The target is the DUF7352 domain-containing protein from Tenacibaculum caenipelagi.

Target sequence: MKRIYKYKLHIKDFQFLELPKGYEILKVDSQFYEIFIWALVDPEAKTEQIELEVFGTGNPIDNFNRKYLGTAFIEQSVCHVFQRIN

Starting minibinder sequence: MDPEELVYLLVELLKEIADIIKNGSNDWKLDILYLALRYNVKMLANADEDEREYYKREIKETLEEILEFFKERNNPKYADIIAFIEETIKAIEQ

Here is the predicted structure of the unmutated complex.
Amino acid sequence: MKRIYKYKLHIKDFQFLELPKGYEILKVDSQFYEIFIWALVDPEAKTEQIELEVFGTGNPIDNFNRKYLGTAFIEQSVCHVFQRIN
Amino acid sequence: MDPEELVYLLVELLKEIADIIKNGSNDWKLDILYLALRYNVKMLANADEDEREYYKREIKETLEEILEFFKERNNPKYADIIAFIEETIKAIEQ
Repeated sequence: MKRIYKYKLHIKDFQFLELPKGYEILKVDSQFYEIFIWALVDPEAKTEQIELEVFGTGNPIDNFNRKYLGTAFIEQSVCHVFQRIN
Repeated sequence: MDPEELVYLLVELLKEIADIIKNGSNDWKLDILYLALRYNVKMLANADEDEREYYKREIKETLEEILEFFKERNNPKYADIIAFIEETIKAIEQ
């Protein structure tokens, strides 16, 4: 049985996150001055690490292969969240 | 540490970080972290007994992120704020 879980991100350029295998990332948003991602997951599935990056608008971004997940707004700050793809 | 003393310490730390932001730190990461810290300190100050540990954990996590932010810059002008944050984290753990 799958569920939608919320995962808190740290305010940093790069981070690892543990997610159940077979996850589907649904949304990036903010709540209470924190950035979250919502994912459809099987809670009983074995976890794997994913690699997340957060960029501010106008930050340089190299040509590393990555998937855009969404954008979160915290007051005047605009944070774009990507997943690194091998 | 006494909850009122901890809140006082955190408010003084917030003032120091706000001053750093005002004096030319234009980084979106520090801006967000400051707002998160300020929010959670306000929540701690108004928390009842059973909420207090939750907000202390949130504050500690935010302080660790702020500490990392300043340490990554490897700039001696941040030595005092780094020491202040480190002392504050220790106070939360007591």

All structures and binding outcomes here are predictions drawn from computed models of the complex, not measurements.

In the starting design, which is the first reference, Leu33 on helix 2 rests against target Ile11. What does p.Leu33Arg do to predicted affinity?

It leaves it about the same, and the swap is not kept. The arginine still touches target Ile11, and adds a salt bridge to target Glu34 and a hydrogen bond to the backbone of target Tyr33. Binder Glu65 loses its hydrogen bond to the target backbone, which may offset these gains.

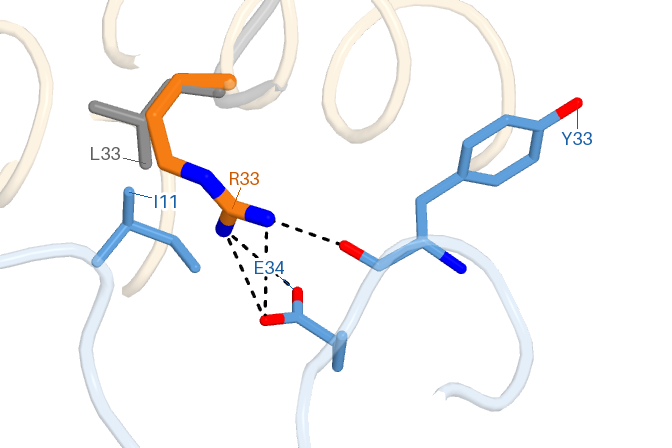
The p.Leu33Arg swap, with the old side chain gray, the new one orange, and target Ile11, Tyr33 and Glu34 blue. Here and below, any dashes link polar atoms that lie close in one sampled model; only those that persist from model to model count as bonds in the text.

Binder Ala36 grazes target Tyr33. On helix 3, Glu58 pairs with target Lys8 near the like-charged target Glu34, and Glu68 pairs with target Lys12. Would p.Ala36Ser/p.Glu58Asp/p.Glu68Ala disrupt binding?

No, modelled binding looks undisturbed, and the reference stays. Ser36 remains a marginal contact, while Asp58 and Ala68 have no lasting partners. The lost salt bridges may be worth little, or relief from repulsion by target Glu34 may compensate.

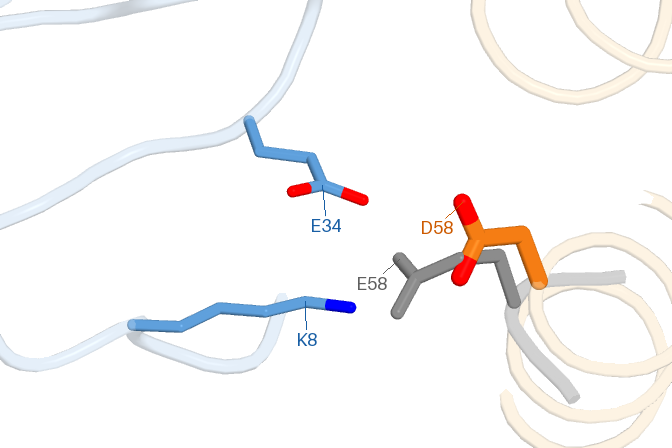
The p.Glu58Asp swap beside target Lys8 and Glu34.

Binder Trp28 lies against target strand residues Val54, Phe55, Gly56 and Cys79 and hydrogen-bonds to target Asn59. Binder Tyr39 meets target Phe32 and Tyr33, while binder Glu61 and Glu68 pair with target Lys8 and Lys12. Is predicted binding up, down or flat after p.Trp28Phe/p.Tyr39Leu/p.Glu61Gln/p.Glu68Asp?

Down, and the variant is dropped. It cannot be placed reliably on the target, so its contacts are unknown. Shrinking both aromatic residues on helix 2 plausibly costs packing, but no single swap can be blamed.

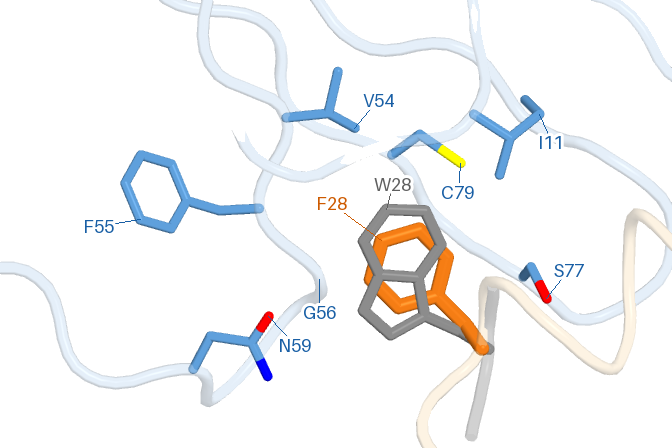
The p.Trp28Phe swap among target residues including Val54, Phe55, Gly56, Asn59 and Cys79.

Binder Leu35 touches target Tyr33 and Glu75, binder Tyr39 leans on target Phe32 and Tyr33, binder Asn40 brushes target Glu34, and binder Glu68 pairs with target Lys12. Does p.Leu35Thr/p.Tyr39Arg/p.Asn40Thr/p.Glu68Met damage the interface?

Yes, predicted binding suffers badly, and the reference stands. No trustworthy arrangement of the complex emerges. One possible reason is that threonine and arginine are poorer partners for the target's aromatic loop than the more hydrophobic side chains they replace.

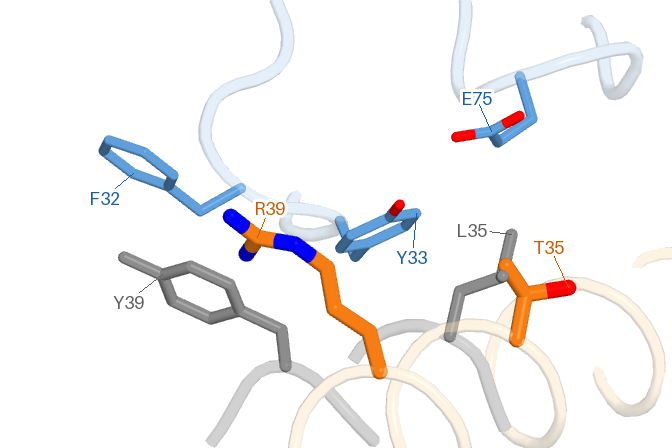
The p.Leu35Thr/p.Tyr39Arg swaps with target Phe32, Tyr33 and Glu75.

Binder Glu68 forms a salt bridge with Lys12 in a target loop. What does p.Glu68Asp alone do to affinity?

Computed affinity hardly moves, so the glutamate stays. Aspartate keeps the charge but is shorter, and the bridge disappears. This suggests that the bridge is dispensable, as solvent-exposed ion pairs often are.

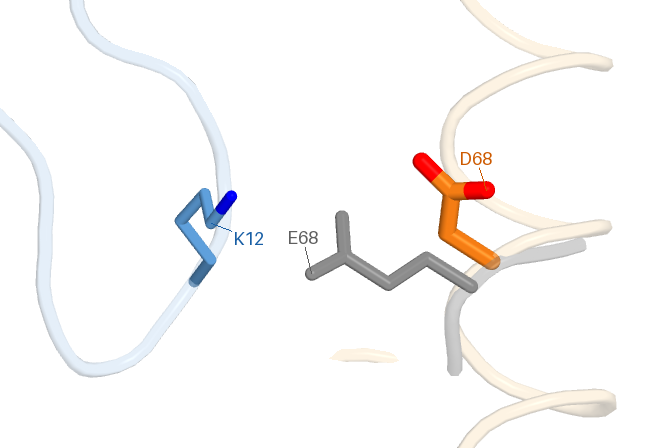
The p.Glu68Asp swap near target Lys12.

Binder Lys29, on helix 2, lies along target Ile11 and Lys12 and pairs with target Asp13. Would p.Lys29Ile disrupt binding?

No, predicted binding is much the same, and the reference is unchanged. Isoleucine touches the same residues without the charge pairing. Binder Ala36 settles against target Tyr33, and binder Glu58 loses its bridge to target Lys8. Nonpolar contact seems able to stand in for charge at position 29.

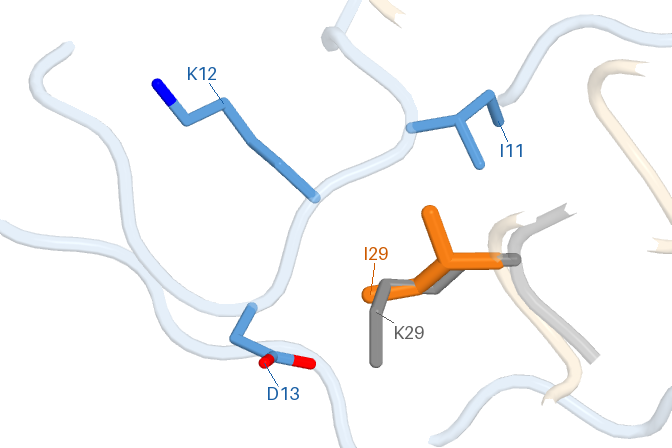
The p.Lys29Ile swap with target Ile11, Lys12 and Asp13.

Binder Ile32, also on helix 2, nestles among target Ile11, Ile74 and Ser77. Does modelled binding go up, go down or stay flat after p.Ile32Leu?

It goes down, so isoleucine is retained. Leucine touches the same residues, so the contacts do not explain the loss. The site may prefer a side chain that branches next to the backbone, as isoleucine does.

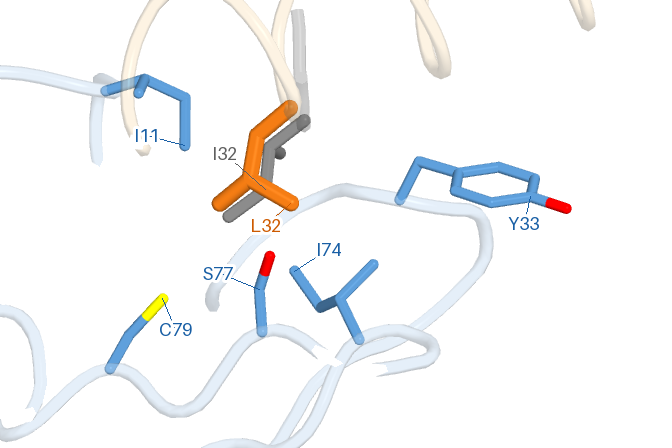
The p.Ile32Leu swap amid target Ile11, Tyr33, Ile74, Ser77 and Cys79.

Binder Lys29 contacts target Ile11, Lys12 and Asp13, and binder Leu35 contacts target Tyr33 and Glu75. Binder Glu65 rests on target His10 and hydrogen-bonds to the backbone of target Ile11, while binder Glu68 pairs with target Lys12. Does p.Lys29Arg/p.Leu35Ile/p.Glu65Trp/p.Glu68Asp harm the interface?

Yes, binding is expected to suffer greatly, and the variant is discarded. Its position on the target is too uncertain to read contacts from. Since p.Glu68Asp is tolerated alone, suspicion falls on the other swaps or their combination, perhaps the bulk of tryptophan at 65.

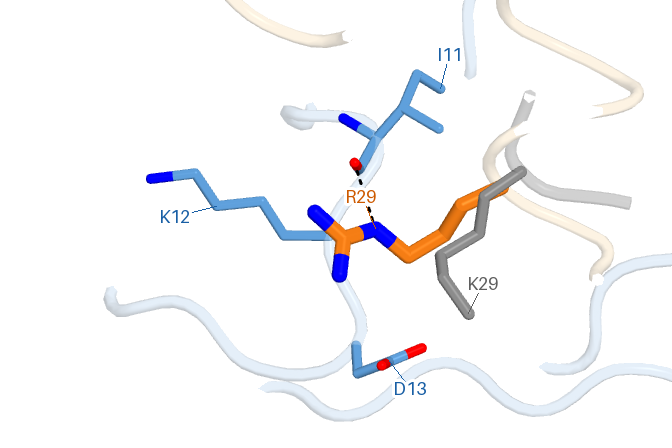
The p.Lys29Arg swap beside target Ile11, Lys12 and Asp13.

Binder Ala36 skims target Tyr33, binder Glu58 and Glu61 pair with target Lys8, and binder Glu65 engages target His10 and Ile11. What does p.Ala36Thr/p.Glu58Asp/p.Glu61Asn/p.Glu65Ile do to predicted affinity?

It reduces it, and nothing is carried forward. Thr36 hydrogen-bonds to the backbone of target Tyr33, and Asp58 keeps the bridge to target Lys8, but Asn61 only brushes target His10. Ile65 touches target His10 and Lys12 without the backbone hydrogen bond. Despite some new contacts elsewhere, binder Trp28 leaves target Cys79 and binder Ile32 leaves target Ile74. Lost polar contacts on helix 3 and shifted packing on helix 2 may both contribute.

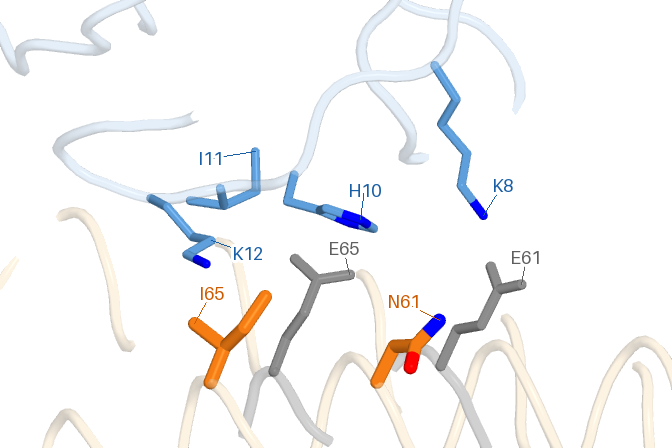
The p.Glu61Asn/p.Glu65Ile swaps with target Lys8, His10, Ile11 and Lys12.

Binder Glu58 is attracted to target Lys8 but sits close to the like charge of target Glu34. Would p.Glu58Arg disrupt binding?

No, it enhances predicted binding, and this variant becomes the reference. Arg58 gives up target Lys8 and forms a salt bridge with target Glu34. The likely benefit is that a repulsion becomes an attraction, while binder Glu61 still pairs with the lysine.

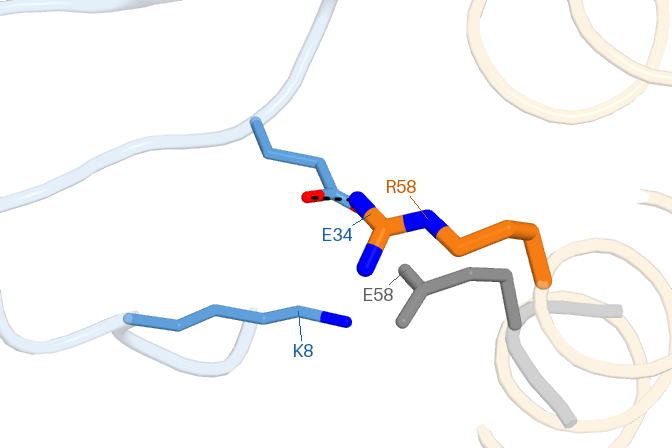
The p.Glu58Arg swap near target Lys8 and Glu34.

Binder Leu33 touches target Ile11, binder Ala36 grazes target Tyr33, binder Tyr39 meets target Phe32 and Tyr33, and binder Arg58 pairs with target Glu34. Up, down or flat: where does computed binding go after p.Leu33Met/p.Ala36Leu/p.Tyr39Phe/p.Arg58Tyr?

Sharply down, so the reference holds. Met33 keeps target Ile11 and Leu36 presses on target Tyr33 and Glu34, but Phe39 loses target Phe32, and Tyr58 offers target Glu34 only a hydrogen bond. Among other shifts, binder Glu61 parts from target Lys8 and binder Glu65 from target His10. A loosened helix 3 could account for part of the drop.

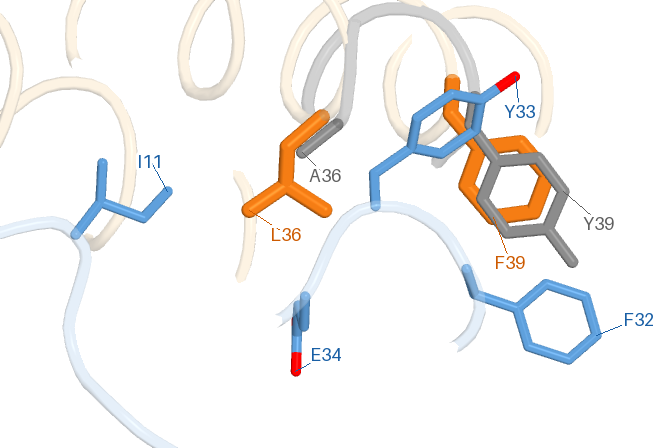
The p.Ala36Leu/p.Tyr39Phe swaps with target Ile11, Phe32, Tyr33 and Glu34.

Binder Lys29 runs along target Ile11 and Lys12 and pairs with Asp13. Binder Ile32 fits against target Ile11, Ile74 and Ser77, and binder Ala36 just reaches target Tyr33. Does p.Lys29Asn/p.Ile32Phe/p.Ala36Met damage the interface?

Yes, modelled binding suffers severely, and the swaps are set aside. Asn29 hydrogen-bonds to target Asp13, Phe32 additionally reaches target Ile35, Val78 and Cys79, and Met36 touches target Ile11, Tyr33 and Ile74. However, binder Leu35 loses target Tyr33 and binder Tyr39 loses target Phe32. The added bulk may pry helix 2 away from the aromatic loop, so more contact need not mean a better fit.

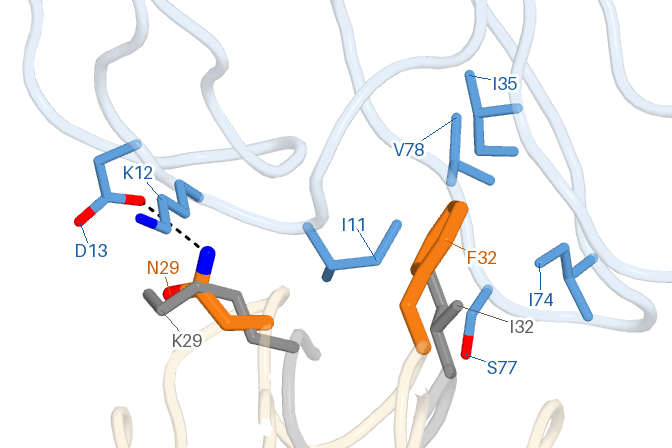
The p.Lys29Asn/p.Ile32Phe swaps among target residues including Ile11, Asp13, Ile35, Ile74 and Val78.

Binder Pro3 on helix 1 and Asn40 on helix 2 have no lasting target contact in this reference, and binder Arg38 only brushes target Glu75. What does p.Pro3Ala/p.Arg38Lys/p.Asn40Gly do to predicted affinity?

It raises it, making this the new reference. None of the new residues holds the target steadily, but binder Arg58 now also lies against target Glu34 and hydrogen-bonds to the backbone of target Phe32. The benefit seems indirect, perhaps a small change in how the binder sits, and cannot be assigned to one swap.

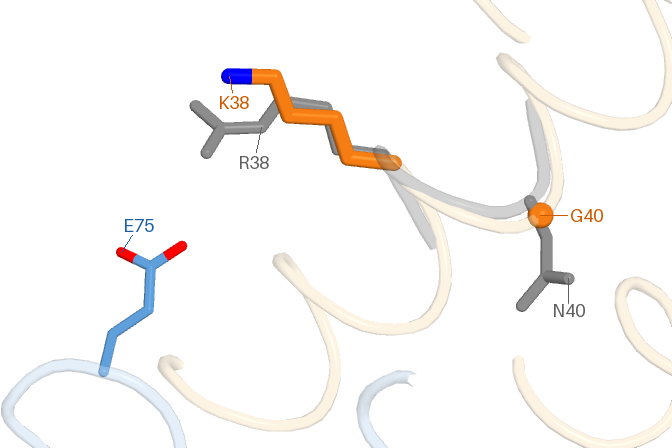
The p.Arg38Lys/p.Asn40Gly swaps with target Glu75.

Binder Lys22 on helix 1 has no steady partner, and binder Ile32 now touches target Ile11 and Ser77. Binder Glu61 pairs with target Lys8, and binder Glu65 engages target His10 and the Ile11 backbone. Would p.Lys22Gln/p.Ile32Val/p.Glu61Asp/p.Glu65Gln disrupt binding?

No, computed binding improves, and all these swaps enter the reference. Val32 sits against target Ile11 and Ile74, and binder Trp28 gains target Ile11. Asp61 keeps the salt bridge and adds a hydrogen bond to target His10, though it lies near the negative target Glu34. Gln65 preserves the glutamate's contacts, and Gln22 stays uninvolved. The compact valine and the new hydrogen bond are plausible contributors, but neither is tested alone.

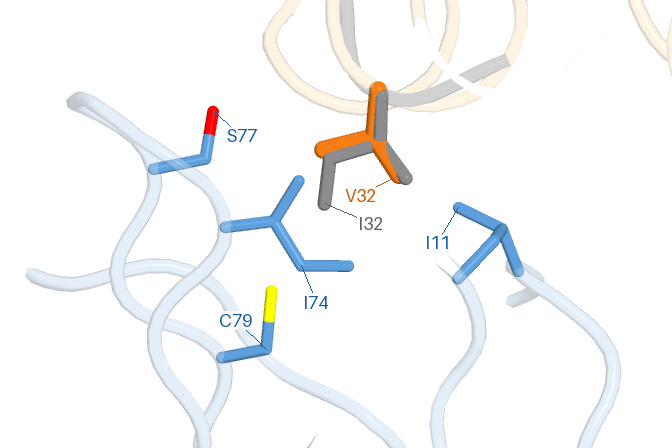
The p.Ile32Val swap amid target Ile11, Ile74, Ser77 and Cys79.

Binder Leu9, Leu13 and Glu16, on helix 1, make no sustained contact with the target. Is predicted binding up, down or flat after p.Leu9Ile/p.Leu13Ser/p.Glu16Leu?

Flat, and the reference stays. The new residues are likewise off the interface, which probably explains why so little changes.

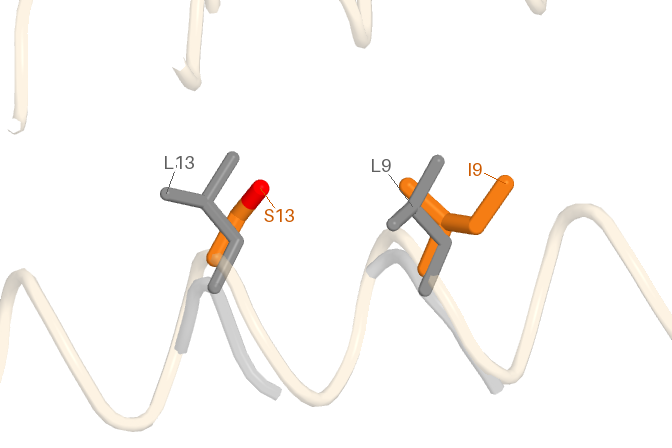
The p.Leu9Ile/p.Leu13Ser swaps, with no target residue near enough to draw.

Binder Leu35 rests on target Tyr33 and Glu75, binder Ala36 now sits against target Tyr33, and binder Glu68 pairs with target Lys12. Does p.Leu35Phe/p.Ala36Thr/p.Glu68Arg hurt the interface?

Yes, binding is predicted to suffer, and the variant is not adopted. Phe35 keeps the leucine's partners, Thr36 trades packing for a hydrogen bond to the backbone of target Tyr33, and Arg68 puts a positive charge beside target Lys12. That repulsion may cost more than merely losing the bridge, though the other swaps could share the blame.

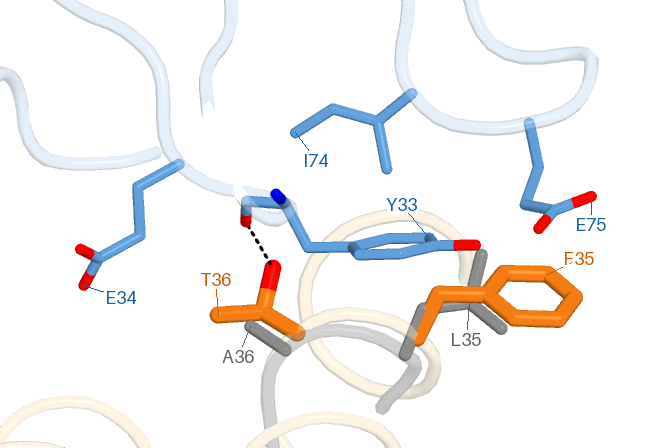
The p.Leu35Phe/p.Ala36Thr swaps with target Tyr33, Glu34, Ile74 and Glu75.

Binder Ala18, Asp31 and Ile81, on helices 1, 2 and 4, have no regular target partners. What does p.Ala18Lys/p.Asp31Arg/p.Ile81Val do to modelled affinity?

It leaves it essentially alone, and the reference is retained. Arg31 only skims target Ser77 and the others remain out of contact, so the interface probably changes little.

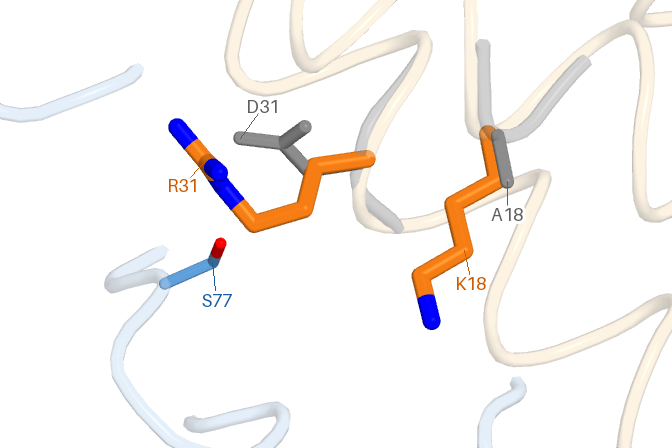
The p.Ala18Lys/p.Asp31Arg swaps with target Ser77.

The best design overall carries p.Pro3Ala/p.Lys22Gln/p.Ile32Val/p.Arg38Lys/p.Asn40Gly/p.Glu58Arg/p.Glu61Asp/p.Glu65Gln. It is predicted to bind far better than the start, and its interface is modelled with confidence.

Final sequence: MDAEELVYLLVELLKEIADIIQNGSNDWKLDVLYLALKYGVKMLANADEDEREYYKRRIKDTLEQILEFFKERNNPKYADIIAFIEETIKAIEQ

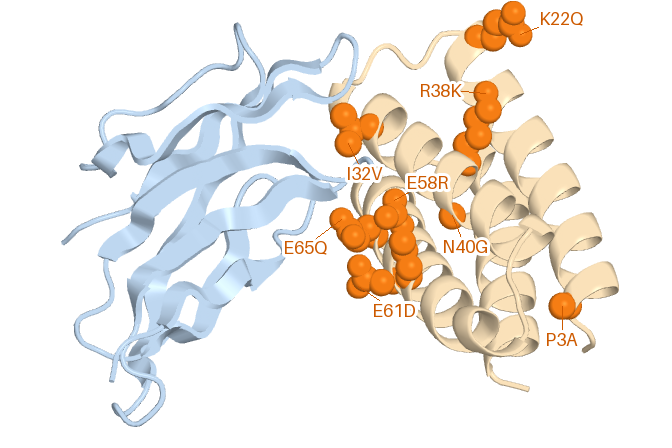
The whole final complex, with the target pale blue, the binder pale orange, and side chains that differ from the start as orange spheres.

The predictions favor a binder whose helix 2 presents a closely fitted hydrophobic face. That means tryptophan at 28 against the target's strands, valine or isoleucine at 32 beside target Ile11 and Ile74, and Leu35, a small residue at 36 and Tyr39 along the target's Phe32 and Tyr33 loop. The evidence for 28, 35, 36 and 39 comes only from combined swaps. Binder positions 29 and 33, which also touch target Ile11, appear more forgiving.

On helix 3, the predictions favor complementary polar groups: arginine at 58 for target Glu34, the only gain traced to a single swap, an acid at 61 for target Lys8, and glutamine or glutamate at 65 for target His10 and the Ile11 backbone. The acid at 68 appears optional. They disfavor leucine at 32 and, less certainly, bulky residues at 32 or 36, smaller or polar replacements on the hydrophobic face at 28, 35 and 39, hydrophobic residues at 65, and a positive charge facing target Lys12.